Client: The target is Arabidopsis thaliana chloroplastic pyridoxal reductase (PLR1): CSNNTSNITTFKPLKLPLFWPWQKVKMGPLSVSPMGFGTWAWGNQLLWGYQTSMDDQLQQAFELALENGINLFDTADSYGTGRLNGQSERLLGKFIKESQGLKGKQNEVVVATKFAAYPWRLTSGQFVNACRASLDRLQIDQLGIGQLHWSTASYAPLQELVLWDGLVQMYEKGLVRAVGVSNYGPQQLVKIHDYLKTRGVPLCSAQVQFSLLSMGKEQLEIKSICDELGIRLISYSPLGLGMLTGKYSSSKLPTGPRSLLFRQILPGLEPLLLALSEIAKKRGKTMPQVAINWCICKGTVPIPGIKSVRHVEDNLGALGWKLTNDEQLQLEYAAKESPKSMIQNIFQTR

The starting minibinder is: MKIRVEIRVESDDPEVLRYIALLIKWLVEEISKKYGVKVEVEIEERDGELRIRVEIEGDNPEALEKALEELLFRIMYLALQLGAEVEIRIERE

Backbone model:
Amino acid sequence: CSNNTSNITTFKPLKLPLFWPWQKVKMGPLSVSPMGFGTWAWGNQLLWGYQTSMDDQLQQAFELALENGINLFDTADSYGTGRLNGQSERLLGKFIKESQGLKGKQNEVVVATKFAAYPWRLTSGQFVNACRASLDRLQIDQLGIGQLHWSTASYAPLQELVLWDGLVQMYEKGLVRAVGVSNYGPQQLVKIHDYLKTRGVPLCSAQVQFSLLSMGKEQLEIKSICDELGIRLISYSPLGLGMLTGKYSSSKLPTGPRSLLFRQILPGLEPLLLALSEIAKKRGKTMPQVAINWCICKGTVPIPGIKSVRHVEDNLGALGWKLTNDEQLQLEYAAKESPKSMIQNIFQTR
Amino acid sequence: MKIRVEIRVESDDPEVLRYIALLIKWLVEEISKKYGVKVEVEIEERDGELRIRVEIEGDNPEALEKALEELLFRIMYLALQLGAEVEIRIERE
Repeated sequence: CSNNTSNITTFKPLKLPLFWPWQKVKMGPLSVSPMGFGTWAWGNQLLWGYQTSMDDQLQQAFELALENGINLFDTADSYGTGRLNGQSERLLGKFIKESQGLKGKQNEVVVATKFAAYPWRLTSGQFVNACRASLDRLQIDQLGIGQLHWSTASYAPLQELVLWDGLVQMYEKGLVRAVGVSNYGPQQLVKIHDYLKTRGVPLCSAQVQFSLLSMGKEQLEIKSICDELGIRLISYSPLGLGMLTGKYSSSKLPTGPRSLLFRQILPGLEPLLLALSEIAKKRGKTMPQVAINWCICKGTVPIPGIKSVRHVEDNLGALGWKLTNDEQLQLEYAAKESPKSMIQNIFQTR
Repeated sequence: MKIRVEIRVESDDPEVLRYIALLIKWLVEEISKKYGVKVEVEIEERDGELRIRVEIEGDNPEALEKALEELLFRIMYLALQLGAEVEIRIERE
């Protein structure tokens, strides 16, 4: 007699999980997991402690994310420092190519990269060539999303029109499936949306700093405009460079330059950190999982970083459940009562 | 009161280093105006490295600390965005 005496006495309908990875969300013409992963730590030695000896673990972390239904990975042509310039894209491309689970299906991963709005990128052809260089480093024929990394409207508005035309050309040439922008404020976001719409180019995403530490009036206005225009907001730094993890305190600071920032800011976050801790304990979750889940609850797609297998395991625990409305309000109230918050990227426009 | 900040930035691309130098000059001017503090900046470029010395001075300790916070936030995100290595040292008087 087999040990299979457990009868499934009732087949209950599968509970529809609120944020399971297979419950993809729309991002223009794309379908993406409700959370993605960012690769800004890949090749950043001082701020994030990257060493090439970590590449095998990063590859294992990538495979774990993929096996758990994550299909969105965000990188940039500027990621990687010193001799590691472009390393983030090269590593992502290597991991995609070497993945046994993706054999023959590499295009099912949605690769989002960003092209720096450097002042020497002055023609649409130069911007298209930046995309081709990214494709070469990634070893793929087409991006899911090609993103302008920041607006030049504040200091070089004529350059910006050239870069927008570059995005149109990337799409028309089949180099990207869709386009996005990063660090765009409300007014500039409407302008590029209208520009691309008249040219039949899907603006699928806007990427900004959005978290319990970065949810002020302007960030909420960006979110509202994204909702109105059918643009998916991608939340970067959902954990506030690590401040929302519960891992650090005034007596236990991160190594490197972040320690200076954490010393200045972390003590002012006590109301928010307590609320995060209380909800995490009540739900049997970690503070990062609560913070990331909150971003998803707001209708954004957060992209926490991949730094290790353990970090990916923890971040995946942000999926498959949903904060109650009361828990969301508790966190938002605590965030507003905290005297400290993240300051926006220098490039974010109005 | 006076706060000194030494920032070291590394990049293989001298154009990126020059761009960062310009952005930091712009940033310190914005901080000076925003918080009503006096800011002096010296920038020195060598092969692959930028050395930036910022001195923030004023009579209001709260204004000085807010200026420092904004400087730190903006530099961190600038380094992330442009793929630059950054090292920062702070001295208070």

Consultant: All the structures and outcomes here are computed predictions about the interface, not measurements.

Client: In the binder, Lys66 has no stable target contact, while Gln81 meets target His149 and Phe347 and hydrogen-bonds to Ser78 and Asn345. Would K66L+Q81E bind less well than this starting baseline?

Consultant: No, about as well, by prediction, so neither edit stays. Leu66 only grazes target Lys340. Glu81 adds hydrogen bonds to target His149 and Asn183, perhaps offset by the cost of burying a charge.

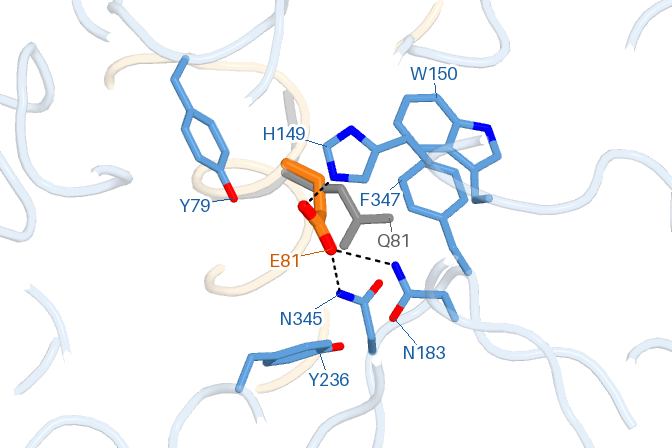
Q81E is shown with the old side chain gray, the new one orange, and target residues including His149, Asn183 and Asn345 blue. The close-ups each come from a single predicted structure, whose polar contacts are dashed; the text follows the consensus of the predictions, so the two can differ.

Client: Binder Leu80 rests against target Leu47 and Trp48. Is L80W+Q81E likely to strengthen binding?

Consultant: No, the prediction is neutral, and the baseline stands. Trp80 trades target Trp48 for Trp40, while Glu81 bonds to target His149 and Asn345. The larger ring seems merely to shift the packing.

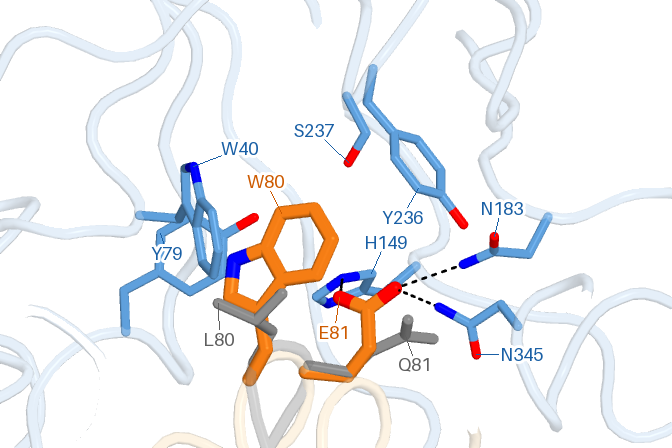
L80W+Q81E appears with target Trp40, His149 and Asn345.

Client: Binder Leu78 touches target Phe347. Suppose L78M+Q81E were present. Would this be a poorer binder?

Consultant: No, a better one in the model, and it becomes the baseline. Met78 meets target Ile346, and Glu81 bonds to target His149, Asn183 and Asn345. Binder Met76, Tyr77 and Leu80 also gain contacts, so the pair may seat the second helix more snugly.

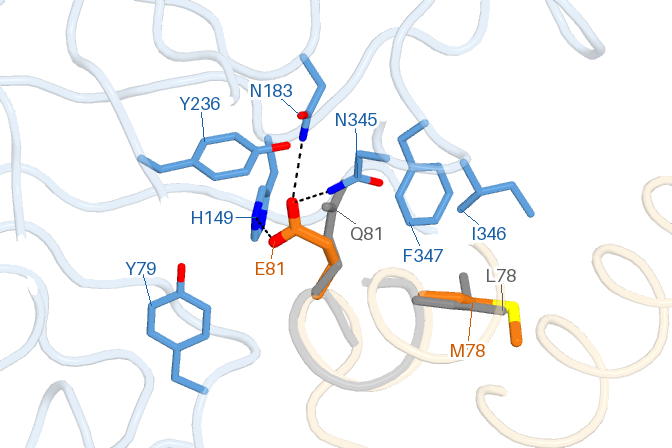
L78M+Q81E is drawn with target His149, Asn183, Ile346 and Phe347.

Client: Binder Tyr77 hydrogen-bonds to target Gln209 and Ser237, amid Trp40, Tyr236, Leu241 and Met342. Would Y77W+M78L, which also undoes the methionine beside target Ile346, bind any differently?

Consultant: No, essentially no differently, as modelled, so the baseline holds. Trp77 loses those bonds but finds the backbone of target Ile343, while Leu78 touches target Ile346 and Phe347. Gains and losses may cancel.

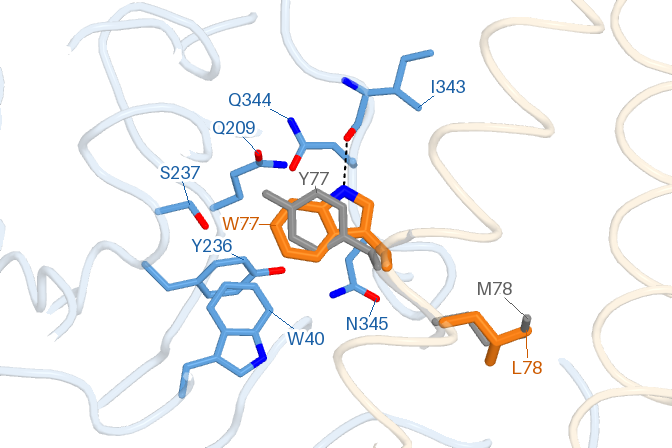
Y77W+M78L appears with target Gln209, Tyr236 and Ile343.

Client: At those same positions, tell me what Y77F+M78L does to affinity.

Consultant: It leaves predicted affinity about unchanged and is not kept. Phe77 lies against target Gln209, Met342 and Asn345, and Leu78 again meets target Ile346 and Phe347. The tyrosine hydroxyl seems dispensable when an aromatic ring remains.

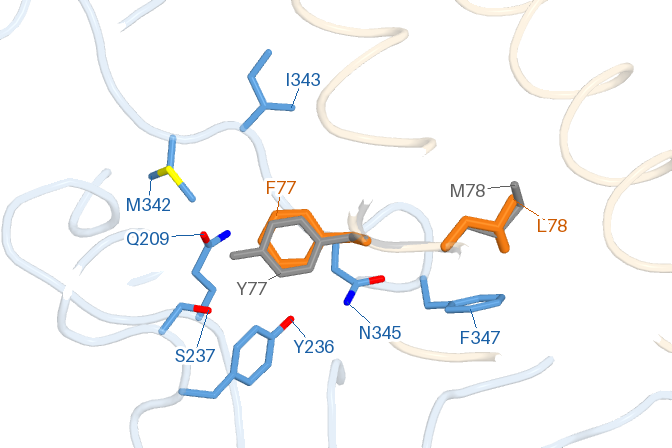
Y77F+M78L is shown with target Gln209, Ser237, Met342 and Phe347.

Client: Binder Leu72 leans on Leu260 and Leu261 in a target helix. Would L72M+M78L bind more weakly than the baseline, or more strongly?

Consultant: More weakly, the prediction says, so it is dropped. Met72 retains only target Leu260. Leu78 touches target Ile346 and Phe347, but binder Leu82 loses the latter. Thinner hydrophobic packing may be responsible, though neither edit is isolated.

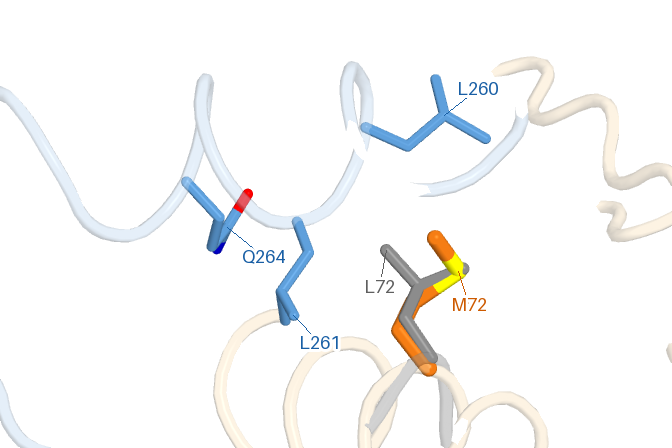
L72M is drawn beside target Leu260, Leu261 and Gln264.

Client: Binder Glu70 sits against target Ile343. Would E70M+M78L bind less well than the baseline?

Consultant: No, it is predicted to bind better. It becomes the baseline, now the starting design with E70M+Q81E. Met70 keeps the target Ile343 contact, Leu78 returns to target Phe347, and binder Val86 reaches target Leu47. Methionine plausibly suits a greasy isoleucine better than a carboxylate does, but the gain belongs to the pair.

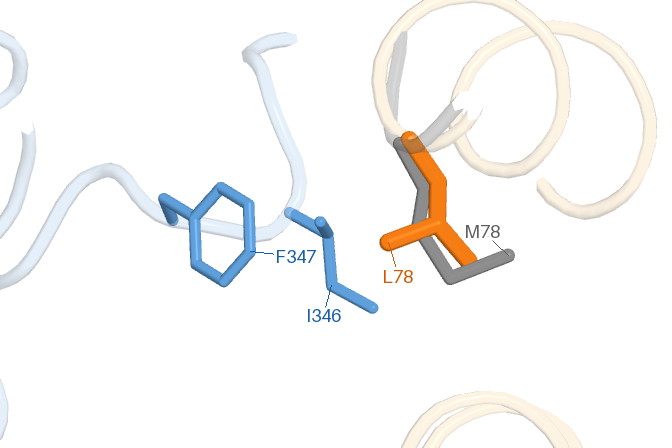
M78L appears beside target Ile346 and Phe347.

Client: Binder Leu27 grazes target Ile346, Met76 touches target Leu47, Pro257 and Leu261, and Leu80 meets target Trp40, Leu47 and Trp48. Is L27M+M76L+L80I likely to strengthen binding?

Consultant: No, it computes as neutral and is set aside. Met27 settles onto target Ile346, but Leu76 loses target Leu47 and Ile80 loses target Trp48. These hydrophobic swaps may simply redistribute contact.

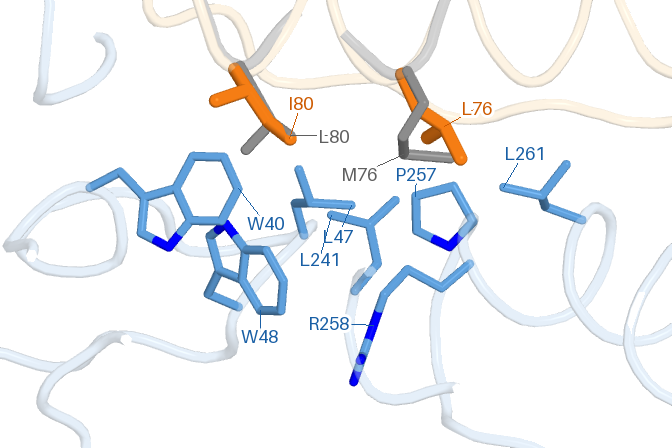
M76L+L80I is shown with target Trp40, Leu47, Trp48 and Pro257.

Client: On the binder's first helix, Glu15 touches target Trp120, and Leu22 has no consistent partner. Suppose E15R+L22M were present. Would binding suffer?

Consultant: No, it is expected to be about as good as before, so the baseline stays. Arg15 still meets target Trp120, and Met22 reaches target Tyr155. Losses elsewhere, including binder Tyr19 leaving target Tyr118, may offset that addition.

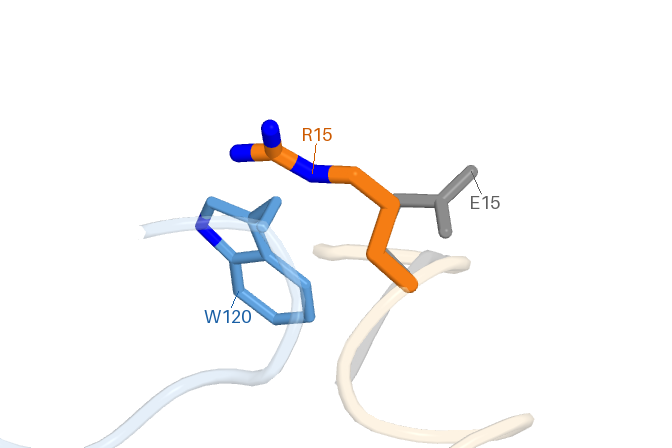
E15R is drawn with target Trp120.

Client: Binder Met70 touches target Ile343, and Ile88, on the binder's last strand, touches target Leu260. Would M70E+I88F bind any differently?

Consultant: Yes, more weakly in the model, so neither edit stays. Glu70 still meets target Ile343, and Phe88 adds target Pro257, so contacts alone explain little. A penalty for charge at position 70 would fit both this and E70M+M78L, though the bulkier Phe88 could also be responsible.

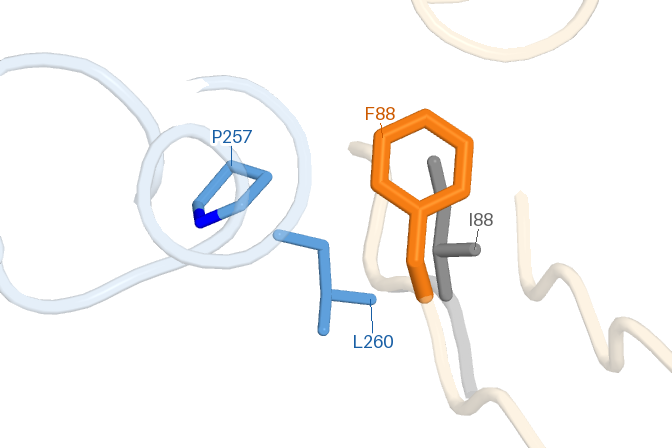
I88F appears with target Pro257 and Leu260.

Client: Binder Tyr19 lies against target Tyr118 and Pro119 and hydrogen-bonds to Trp150 and Tyr155, while binder Leu22 still lacks a partner. Tell me what Y19F+L22M does to affinity.

Consultant: It raises predicted affinity slightly, and both edits join the baseline. Phe19 nestles among target Tyr118, Pro119, Trp150, Tyr155 and Phe347, and Met22 meets target Tyr155. This aromatic patch may prefer nonpolar packing to a hydroxyl, though the two edits share the result.

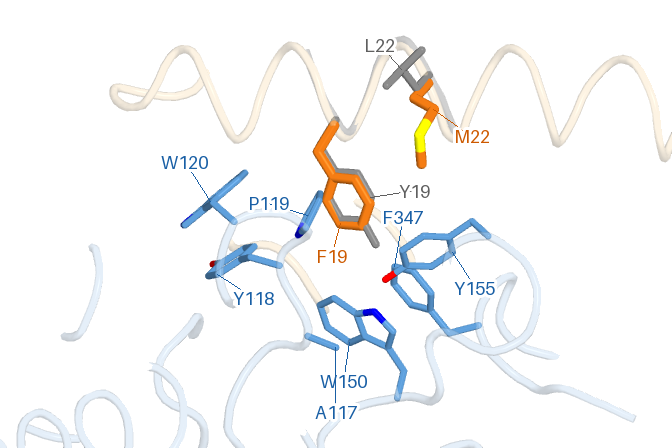
Y19F+L22M is shown among target Tyr118, Pro119, Trp150, Tyr155 and Phe347.

Client: Binder Val16 touches target Tyr118 and Trp120, and binder Glu85 hydrogen-bonds to target Gln45, Thr81 and the Leu46 backbone. Would V16L+E85D bind more weakly or more strongly?

Consultant: Probably neither; the predictions are roughly equal, and the baseline holds. Leu16 keeps the same partners. The shorter Asp85 loses target Gln45 but retains the other bonds, which may be enough.

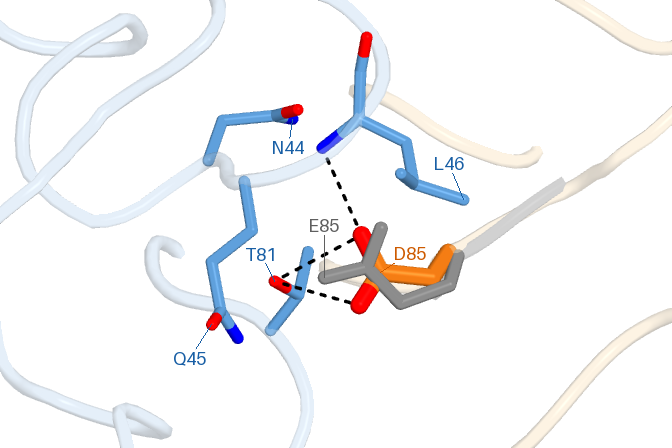
E85D is drawn with target Gln45, Leu46 and Thr81.

Client: Back at binder Glu15, against target Trp120, would E15I bind less well?

Consultant: No, about as well, as computed, and it is not adopted. Ile15 rests on the same tryptophan, suggesting that extra hydrophobicity buys little here.

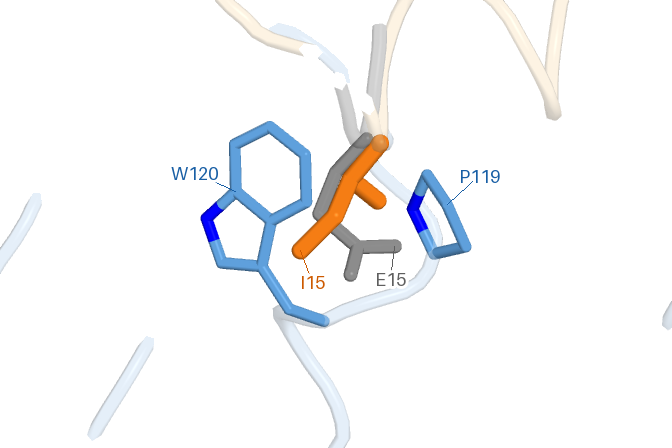
E15I appears with target Pro119 and Trp120.

Client: At that same contact, is E15R alone likely to strengthen binding?

Consultant: No, it is predicted to be neutral, so Glu15 stays. Arg15 also lies against target Trp120, which seems to accept acidic, basic and nonpolar neighbours alike.

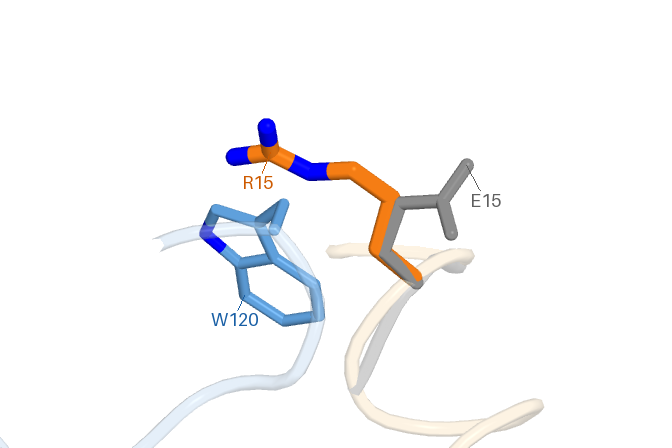
E15R is shown beside target Trp120.

Client: Which design comes out best overall?

Consultant: The one carrying Y19F+L22M+E70M+Q81E. It is predicted to bind far better than the start, with a confidently modelled interface: MKIRVEIRVESDDPEVLRFIAMLIKWLVEEISKKYGVKVEVEIEERDGELRIRVEIEGDNPEALEKALEMLLFRIMYLALELGAEVEIRIERE

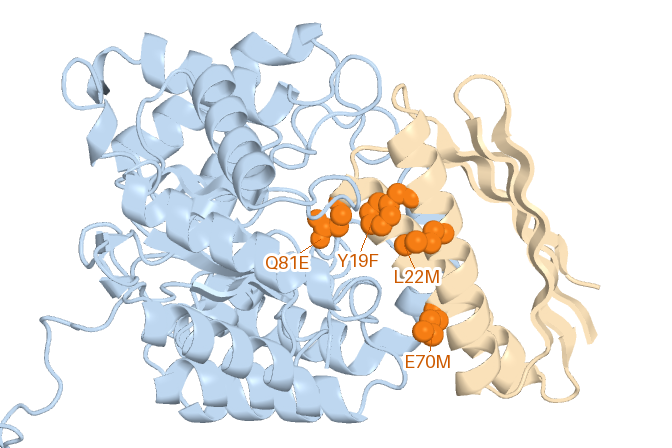
The whole final complex shows the target in pale blue, the binder in pale orange, and side chains that differ from the start as orange spheres.

Client: What does this target want from a binder?

Consultant: The predictions favor a largely hydrophobic second helix. Binder Met70 and Phe73 cover target Ile343, Leu72 and Met76 meet the target helix around Leu261, Leu78 meets target Phe347, and Leu80 meets target Trp40 and Trp48. Binder position 77 accepts tyrosine, phenylalanine or tryptophan. On the first helix, Phe19 with Met22 is slightly preferred against the aromatic patch around target Tyr155.

Polar groups fit where they have partners: binder Glu81 with target His149, Asn183 and Asn345, and either acid at binder position 85 with target Thr81. Binder position 15 is tolerant, and extra hydrogen bonds or bulk do not reliably help.

The predictions argue against restoring charge at 70 while enlarging 88, and against L72M+M78L. Because the gains and losses all come from paired edits, they support these combinations more firmly than any single residue.